Mutating a nanobody against a fungal ABM domain protein

The target is an ABM domain-containing protein from leotiomyceta: MASLHITWHFAPEHVPTFYEALRPLHEKLVQEKECLYFNVYDIMQQPGVVRLVEIWDCDMKWMAEVQSKKDYYAPFFEATKKISLQPQNIEFMKGVGEFRFMRL

The starting nanobody, numbered sequentially rather than by an antibody scheme: QVQLQESGGGLVQAGGSLRLSCAASGSTDTILANGWYRQAPGKEREQVAGIALFGIIDYADSVKGRFTISRDNDTVYLQMNSLKPEDTAVYYCAAGHKFTVTNESAFDYWGQGTQVTVSS

Co-folded model of the target and the binder:
């Protein structure tokens, strides 16, 4: 599985603009069958900091060669760049399967 | 544990084109960003182009519209069109585990460089 966190830093008044930019991307991503989890968070202690969490049923090669090349990403990242206080931080993570749990 | 090998440099007349390649080998599955840098004699190394996942690309102003960076599997390309004498430099490819296209210090691996010479 490919898991990732993306963190942005915005002036708090720009967070609604980020959500508007996110909406078209969210619509596309939830239709991808490999997308297992997608959620976005305001960081309660850090106004203007937003974190996206994704879990994908794929390996990193497939993410790099297939999913990340979808044409709907570029408009989103261009829009977020215009309002970001710094470059976004993206962390790809390998799950430790022994400790994985989810209650639905 | 990533090795980078540039190829495709050489001598070309002004207005001509070259295509540089950078083949990566080793533990490449966690490479999130790639870049091309260049250094002319007596000058500091400068970024030419960067590429990361999700279609994130950046170019130096001096090459916008003339150069195109791309990645296919473990090979990164730089297509250089409408070459000028001021593009003469040693070109280096870079790769990194961090998701950035503009920060030279974030790149972990560097090739040995390939010479590009543009004659008038």
């Amino acid at each position: 599985m490919a898991s990732l966190h993306i963190t942005w830093h915005f002036a708090p008044e720009h967070v609604p603009t980020f959500y508007e930019a996110l909406r078209p991307l969210h619509e596309k991503l939830v239709q991808e069958k490999e997308c297992l989890y997608f959620n976005v968070y305001d960081i309660m202690q850090q106004p203007g900091v937003v974190r996206l969490v994704e879990i994908w049923d794929c390996d990193m090669k497939w993410m790099a060669e297939v999913q990340s090349k979808k044409d709907y990403y570029a408009p989103f990242f261009e829009a977020t760049k215009k309002i970001s206080l710094q470059p976004q931080n993206i962390e790809f993570m390998k799950g430790v399967g022994e400790f994985r749990f989810m209650r639905l | 544990q990533v090795q980078l090998q540039e190829s495709g440099g050489g001598l070309v007349q002004a207005g001509g084109s070259l295509r540089l390649s950078c083949a990566a080998s080793g533990s490449t599955d966690t490479i999130l960003a790639n870049g091309w840098y260049r250094q002319a004699p007596g000058k500091e190394r400068e970024q030419v182009a960067g590429i990361a996942l999700f279609g994130i690309i950046d170019y130096a102003d001096s090459v916008k519209g003339r150069f195109t960076i791309s990645r296919d599997n473990d090979t990164v390309y730089l297509q250089m069109n409408s070459l000028k004498p001021e593009d003469t430099a040693v070109y280096y490819c870079a790769a990194g585990h961090k998701f950035t296209v503009t920060n030279e210090s974030a790149f972990d691996y560097w090739g040995q460089g390939t010479q590009v010479t543009v004659s008038s």

Every structure and binding effect described here is computed, and nothing has been measured.

Trial 1: what does F54V/G55L/I56W do to the binder's CDR2 loop? Phe54 nestles among target Leu4, Met63, Ser68, Tyr73, Phe77, Ile90 and Phe92, with a backbone hydrogen bond to Ser68. Gly55 grazes Ser68, and Ile56 rests on Phe77.

Result: a large predicted loss, with no reliable pose. Valine is probably too small for this mostly hydrophobic pocket, though its bulkier new neighbours may also interfere. The starting design remains the template, the best so far and the base for the next trial.

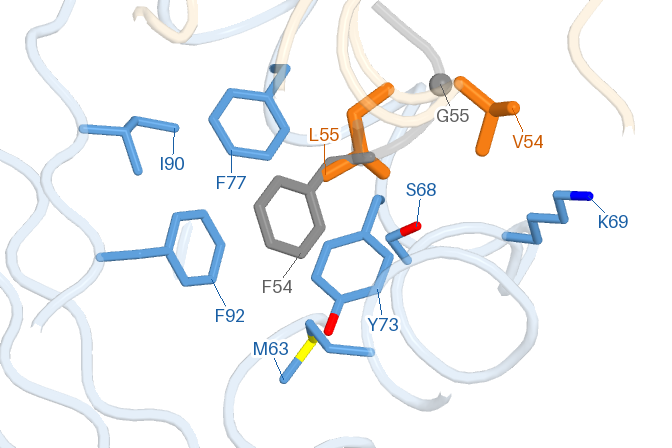
F54V and G55L laid onto the starting pose near target Ser68, Tyr73 and Phe77, with old side chains gray, new ones orange and target residues blue. Each close-up shows one of several predicted models, with close polar atoms joined by dashes; the text goes by what most predictions agree on, which may be fewer bonds.

Trial 2: how does G55R/F99N/T100D fare? Gly55 only brushes target Ser68. In CDR3, Phe99 lies against target Ile90, while Thr100 has no steady partner.

Result: predicted binding is improved, and all three mutations enter the template. Arg55 forms a salt bridge with target Asp71, hydrogen bonds to the backbones of Ser68 and Lys69, and lies along Lys69, Tyr73 and Ala74. Asn99 keeps the Ile90 contact, and Asp100 grazes target Pro87. Arginine's reach and charge are the likeliest explanation, although it is not tested alone.

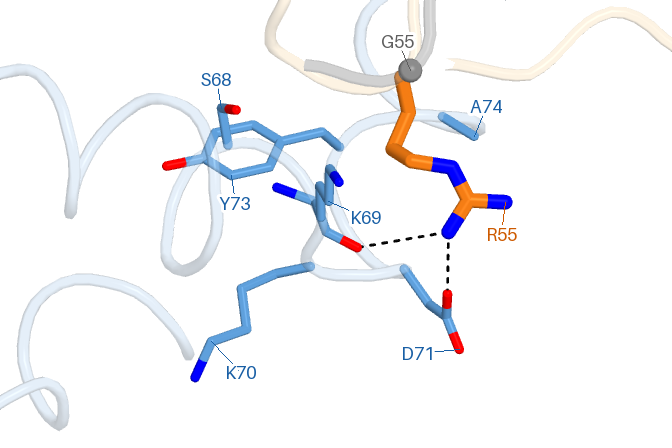
G55R beside target Ser68, Lys69, Asp71 and Tyr73.

Trial 3: what about L32F/I56K/N99I? Leu32, in CDR1, touches target Phe92, while Ile56 meets Phe77 and Asn99 meets Ile90.

Result: the variant comes out behind in the prediction. Phe32 adds target Met60, Ile99 adds Phe92, and Lys56 still meets Phe77, so the contacts alone don't explain the loss. One possible cost is placing a charge against an aromatic, hydrophobic surface.

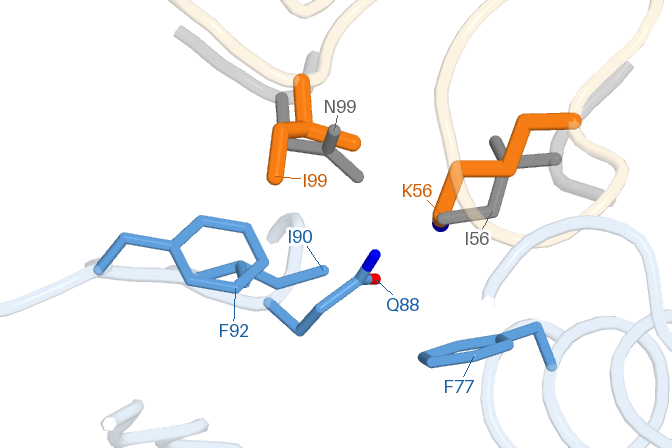
N99I and I56K with target Phe77, Ile90 and Phe92.

Trial 4: what happens with L53Y/F54P? Leu53 sits against target Ala64 and Phe92, next to Phe54 in its pocket.

Result: the modelled interaction gets much weaker, and the binder finds no dependable placement. Proline removes the aromatic ring and restricts a backbone that was hydrogen bonded to target Ser68. That seems the likelier culprit, but tyrosine's share is unknown.

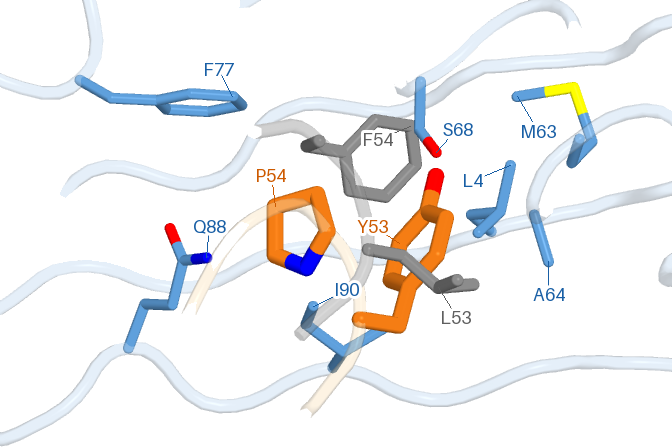
F54P and L53Y with target Leu4, Met63, Ala64 and Ser68.

Trial 5: what does L32I/R55I change? Leu32 leans on target Phe92, and Arg55 holds the salt bridge to Asp71 and its hydrogen bonds.

Result: predicted affinity is far lower, without a trustworthy pose. Isoleucine cannot pair with aspartate, and its branching next to the backbone may suit this bend in CDR2 poorly. Ile32 could contribute too.

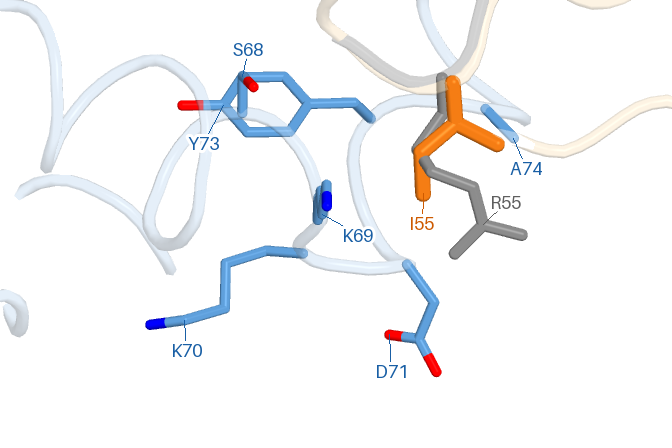
R55I near target Lys69, Asp71 and Tyr73.

Trial 6: how does R55G/D100T/F107Y compare? It restores the starting residues in place of Arg55, partner of target Asp71, and Asp100, which skims Pro87. The binder's Phe107 has no steady target contact.

Result: a predicted loss. Gly55 merely brushes target Ser68 and Ala74, and neither Thr100 nor Tyr107 engages the target. The missing arginine contacts are the most plausible cause.

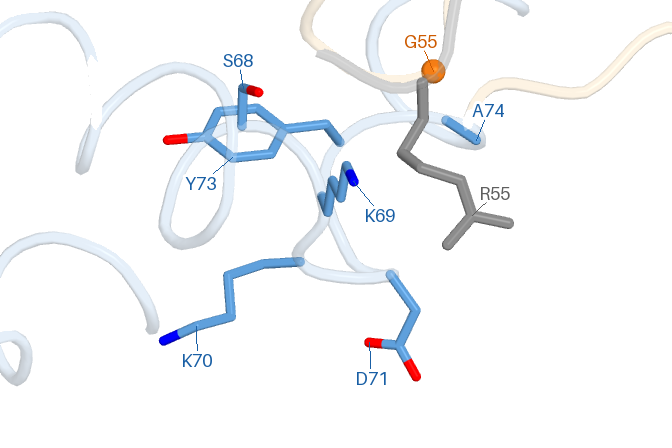
R55G with target Ser68, Asp71 and Ala74.

Trial 7: what if the mutations are L32Y/R55G? Leu32 touches only target Phe92, while Arg55 spans Ser68, Lys69, Asp71, Tyr73 and Ala74.

Result: predicted binding is essentially unchanged, and the template stays. The salt bridge disappears, as does a hydrogen bond from the binder's framework Arg71 to target Lys69. However, Tyr32 reaches both Met60 and Phe92 on the target, and Asn99 picks up Phe92. An aromatic ring at 32 may be offsetting the lost arginine.

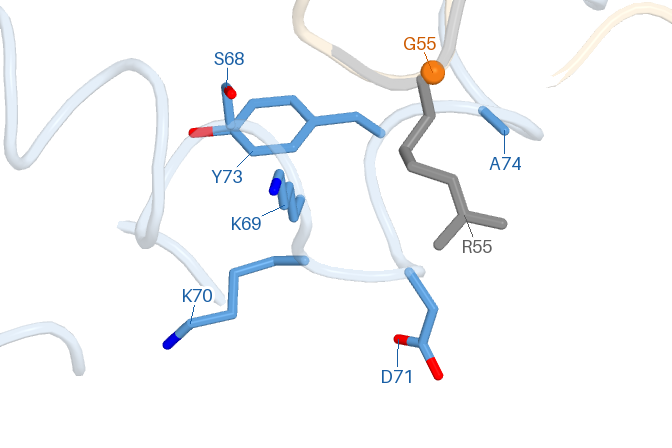
R55G alongside target Ser68, Lys69 and Asp71.

Trial 8: what comes of L32F/D58S? Leu32 has its single contact with target Phe92, and Asp58, in CDR2, forms a salt bridge with target Lys81.

Result: the modelled interaction gets stronger, making this the template. Phe32 covers target Met60 as well as Phe92, and Asn99 also meets Phe92. Ser58 has no steady contact, so the gain comes despite a lost salt bridge. Wider hydrophobic coverage is the probable reason, which would point to the other two mutations as the trouble in trial 3.

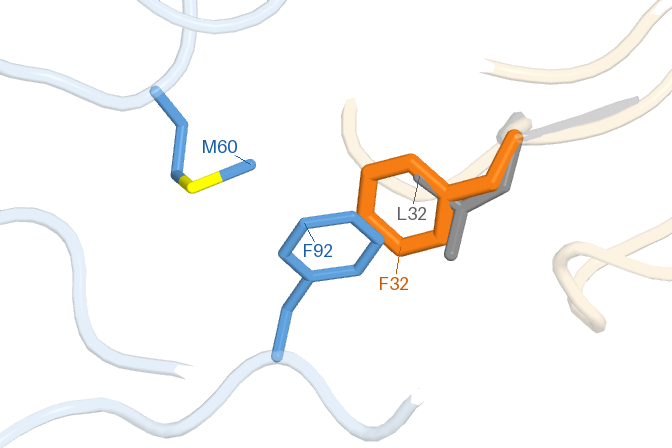
L32F with target Met60 and Phe92.

Trial 9: what is the effect of F32I/I56V? Phe32 spans target Met60 and Phe92, and Ile56 lies on Phe77.

Result: predicted binding is reduced. Ile32 keeps Phe92 but misses Met60, Asn99 loses its Phe92 contact, and Val56 still touches Phe77. Both side chains shrink and probably bury less hydrophobic surface.

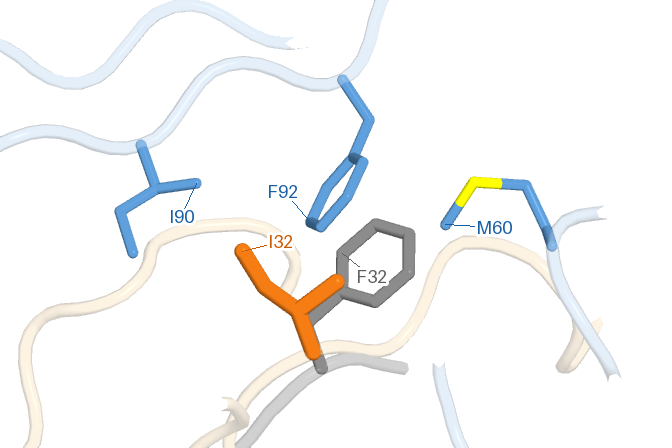
F32I with target Met60, Ile90 and Phe92.

Trial 10: how does the binder respond to F32V/L53I/F54I? All three original residues touch target Phe92, with Phe32 also on Met60, Leu53 on Ala64, and Phe54 in the pocket.

Result: it comes out far behind in the prediction, and no convincing complex forms. Hydrophobicity alone seems insufficient, since these short, branched side chains cannot reproduce the reach and flat faces of two rings.

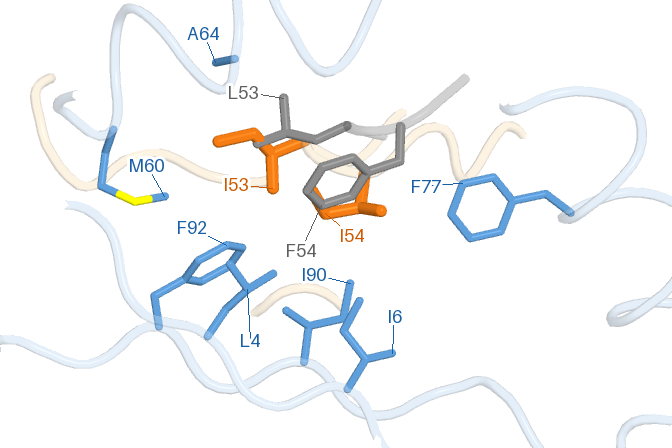
F54I and L53I with target Leu4, Ala64, Phe77 and Phe92.

Trial 11: what about F32Y/F54Y, which adds a hydroxyl to each ring? Phe32 covers target Met60 and Phe92, and Phe54 fills the pocket that includes Ile90.

Result: predicted affinity is lower. Tyr32 keeps both contacts, while Tyr54 loses Ile90 and retains the rest. A hydroxyl is probably costly to bury in such a greasy site, though Tyr32 may share the blame.

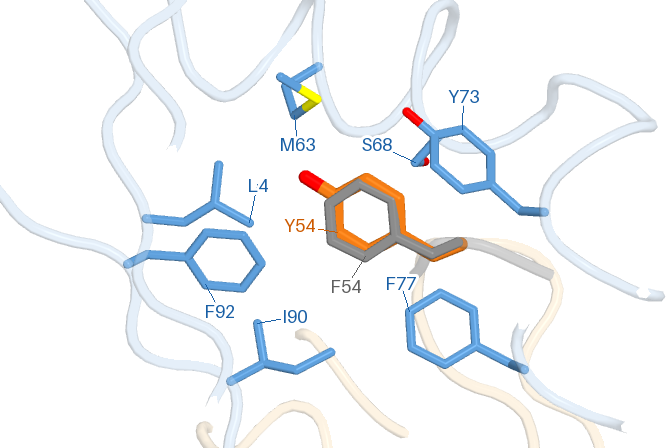
F54Y among target Leu4, Met63, Phe77 and Ile90.

Trial 12: what follows from R55G/D100R? Arg55 pairs with target Asp71 and lies along Lys69, Tyr73 and Ala74, while Asp100 skims Pro87.

Result: the predicted loss is large. Gly55 only grazes target Ser68 and Ala74, and Arg100 makes glancing contact with Gln88 and Asn89. Losing Arg55 probably hurts, but the drop exceeds those in trials 6 and 7, so the charge reversal at 100 may add to it.

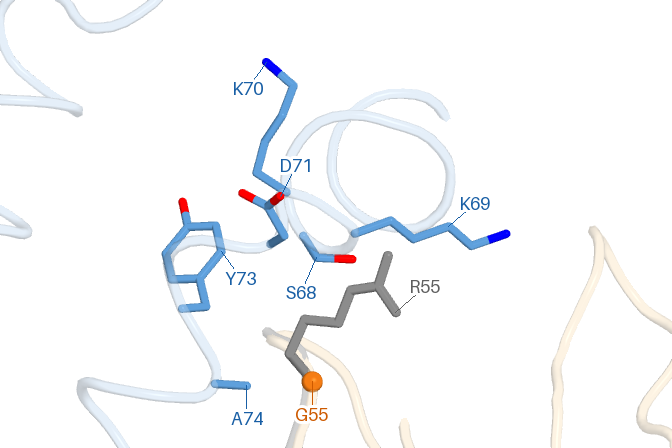
R55G near target Lys69, Asp71, Tyr73 and Ala74.

Trial 13: how does F54Y/I56V do? Phe54 occupies the pocket and Ile56 sits beside it, both touching target Phe77.

Result: predicted binding is sharply reduced. Tyr54 again loses target Ile90, and Val56 now hardly reaches Phe77. Two small changes around the same target ring may compound each other.

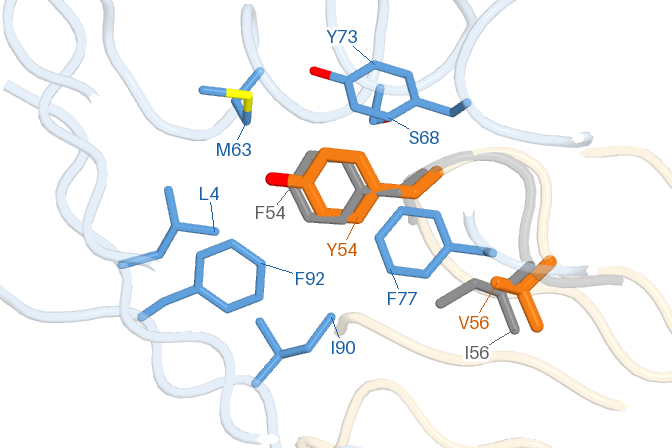
F54Y and I56V with target Tyr73, Phe77 and Ile90.

Trial 14: what does L53F/I57E do? Leu53 contacts target Ala64 and Phe92, whereas Ile57 has no steady partner.

Result: the variant comes out ahead in the prediction and becomes the template. Phe53 keeps both contacts and adds target Ser68, although Arg55 loses its hydrogen bond to Lys69 and Asn99 leaves Phe92. The larger ring plausibly fills the space against the target helix better. Glu57 makes no steady contact, but an indirect contribution is possible.

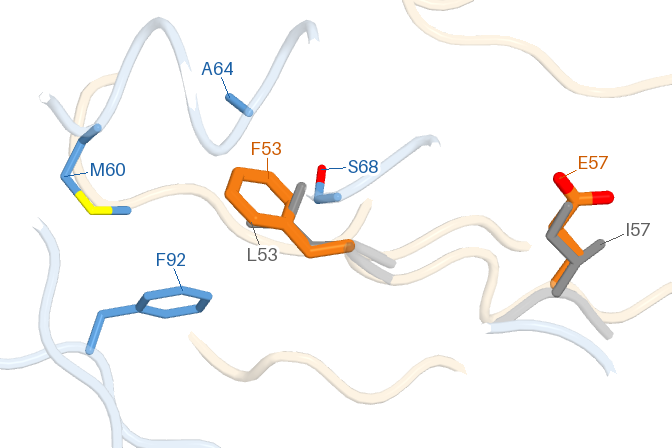
L53F and I57E with target Ala64, Ser68 and Phe92.

Trial 15: what happens with F32S/F53M? Phe32 covers target Met60 and Phe92, and Phe53 lies on Ala64, Ser68 and Phe92.

Result: a large predicted loss. Ser32 abandons Met60 and scarcely touches Phe92. Met53 keeps the ring's contacts and adds target Met63, and Arg55 regains its bond to Lys69, so uncovering the hydrophobic patch at 32 looks like the main cost.

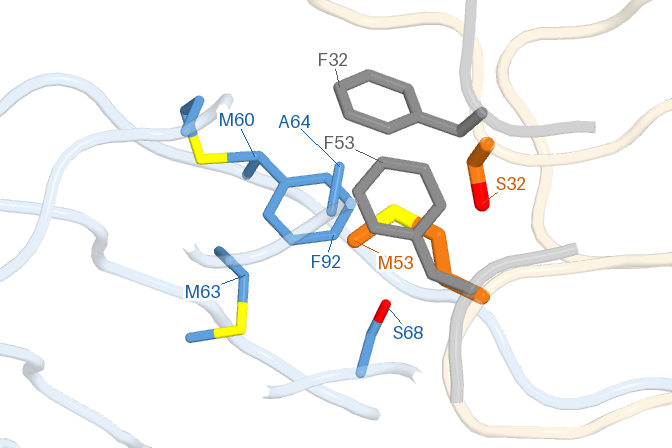
F53M and F32S with target Met60, Met63, Ala64 and Phe92.

Trial 16: what is the effect of F54Y/N99Y? Phe54 in the pocket and Asn99 in CDR3 both touch target Ile90.

Result: the modelled interaction gets much weaker. Tyr99 adds target Phe92, but Tyr54 loses Met63, Phe92 and its backbone bond to Ser68. Arg55 also loses Ser68, Asp71 and Tyr73. The two tyrosines may crowd each other and shift CDR2.

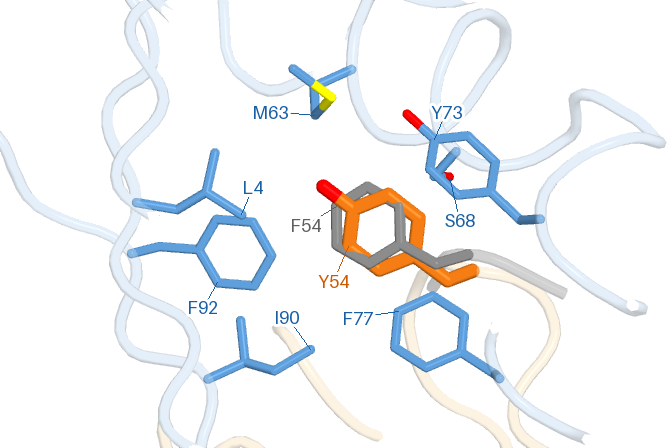
F54Y with target Met63, Ser68, Ile90 and Phe92.

Trial 17: how does I56P/T102A fare? Ile56 rests on target Phe77, and Thr102, in CDR3, just brushes Pro87.

Result: predicted affinity is much lower, with no reliable pose. Thr102 has little contact to lose, so the likelier cause is proline distorting the loop that presents Phe54 and Arg55.

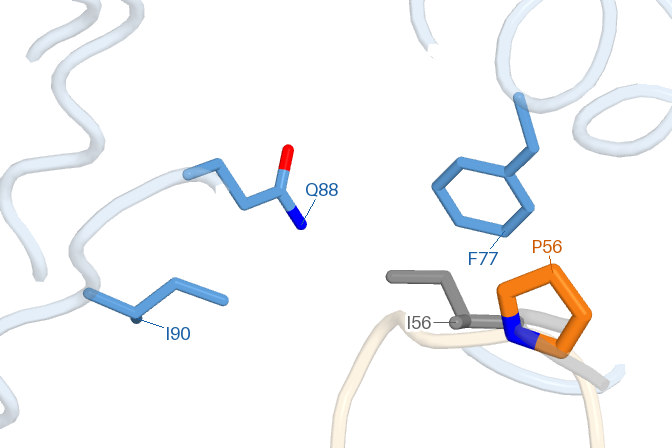
I56P near target Phe77, Gln88 and Ile90.

The best design overall comes from trial 14 and carries L32F/L53F/G55R/I57E/D58S/F99N/T100D. It has a confidently modelled interface and far better predicted binding than the start: QVQLQESGGGLVQAGGSLRLSCAASGSTDTIFANGWYRQAPGKEREQVAGIAFFRIESYADSVKGRFTISRDNDTVYLQMNSLKPEDTAVYYCAAGHKNDVTNESAFDYWGQGTQVTVSS

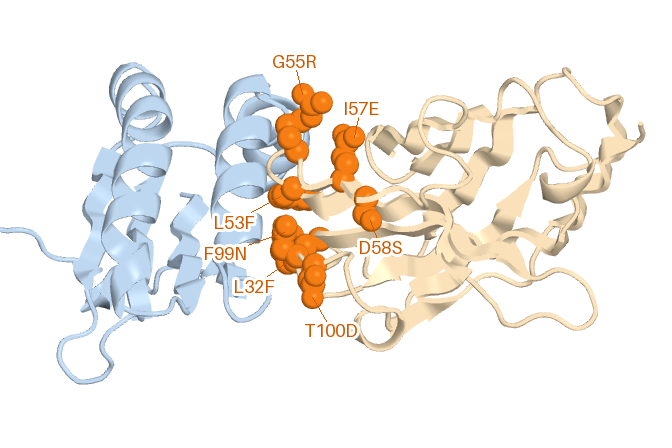
The final complex, with the target pale blue, the binder pale orange and side chains that differ from the start as orange spheres.

For this target, the predictions favor an aromatic core centred on CDR2. The binder's Phe54 fills the pocket lined by target Leu4, Met63, Tyr73, Phe77, Ile90 and Phe92, and every variant replacing it falls behind, even with tyrosine. Phenylalanine is also favored at binder position 32, spanning target Met60 and Phe92, and at 53, against Ala64, Ser68 and Phe92.

Around that core, the predictions favor arginine at 55 to reach target Asp71, isoleucine at 56 against Phe77, and a CDR2 backbone free to hydrogen bond with Ser68. Asn99 maintains contact with target Ile90, but its own contribution is unclear, as are those of Glu57, Ser58 and Asp100.

The changes to avoid appear to be proline at 54 or 56, small or branched residues at 32 and 54, a hydroxyl in the pocket, and leucine or isoleucine at 55. Every trial combines mutations, so these preferences remain inferences from the predictions.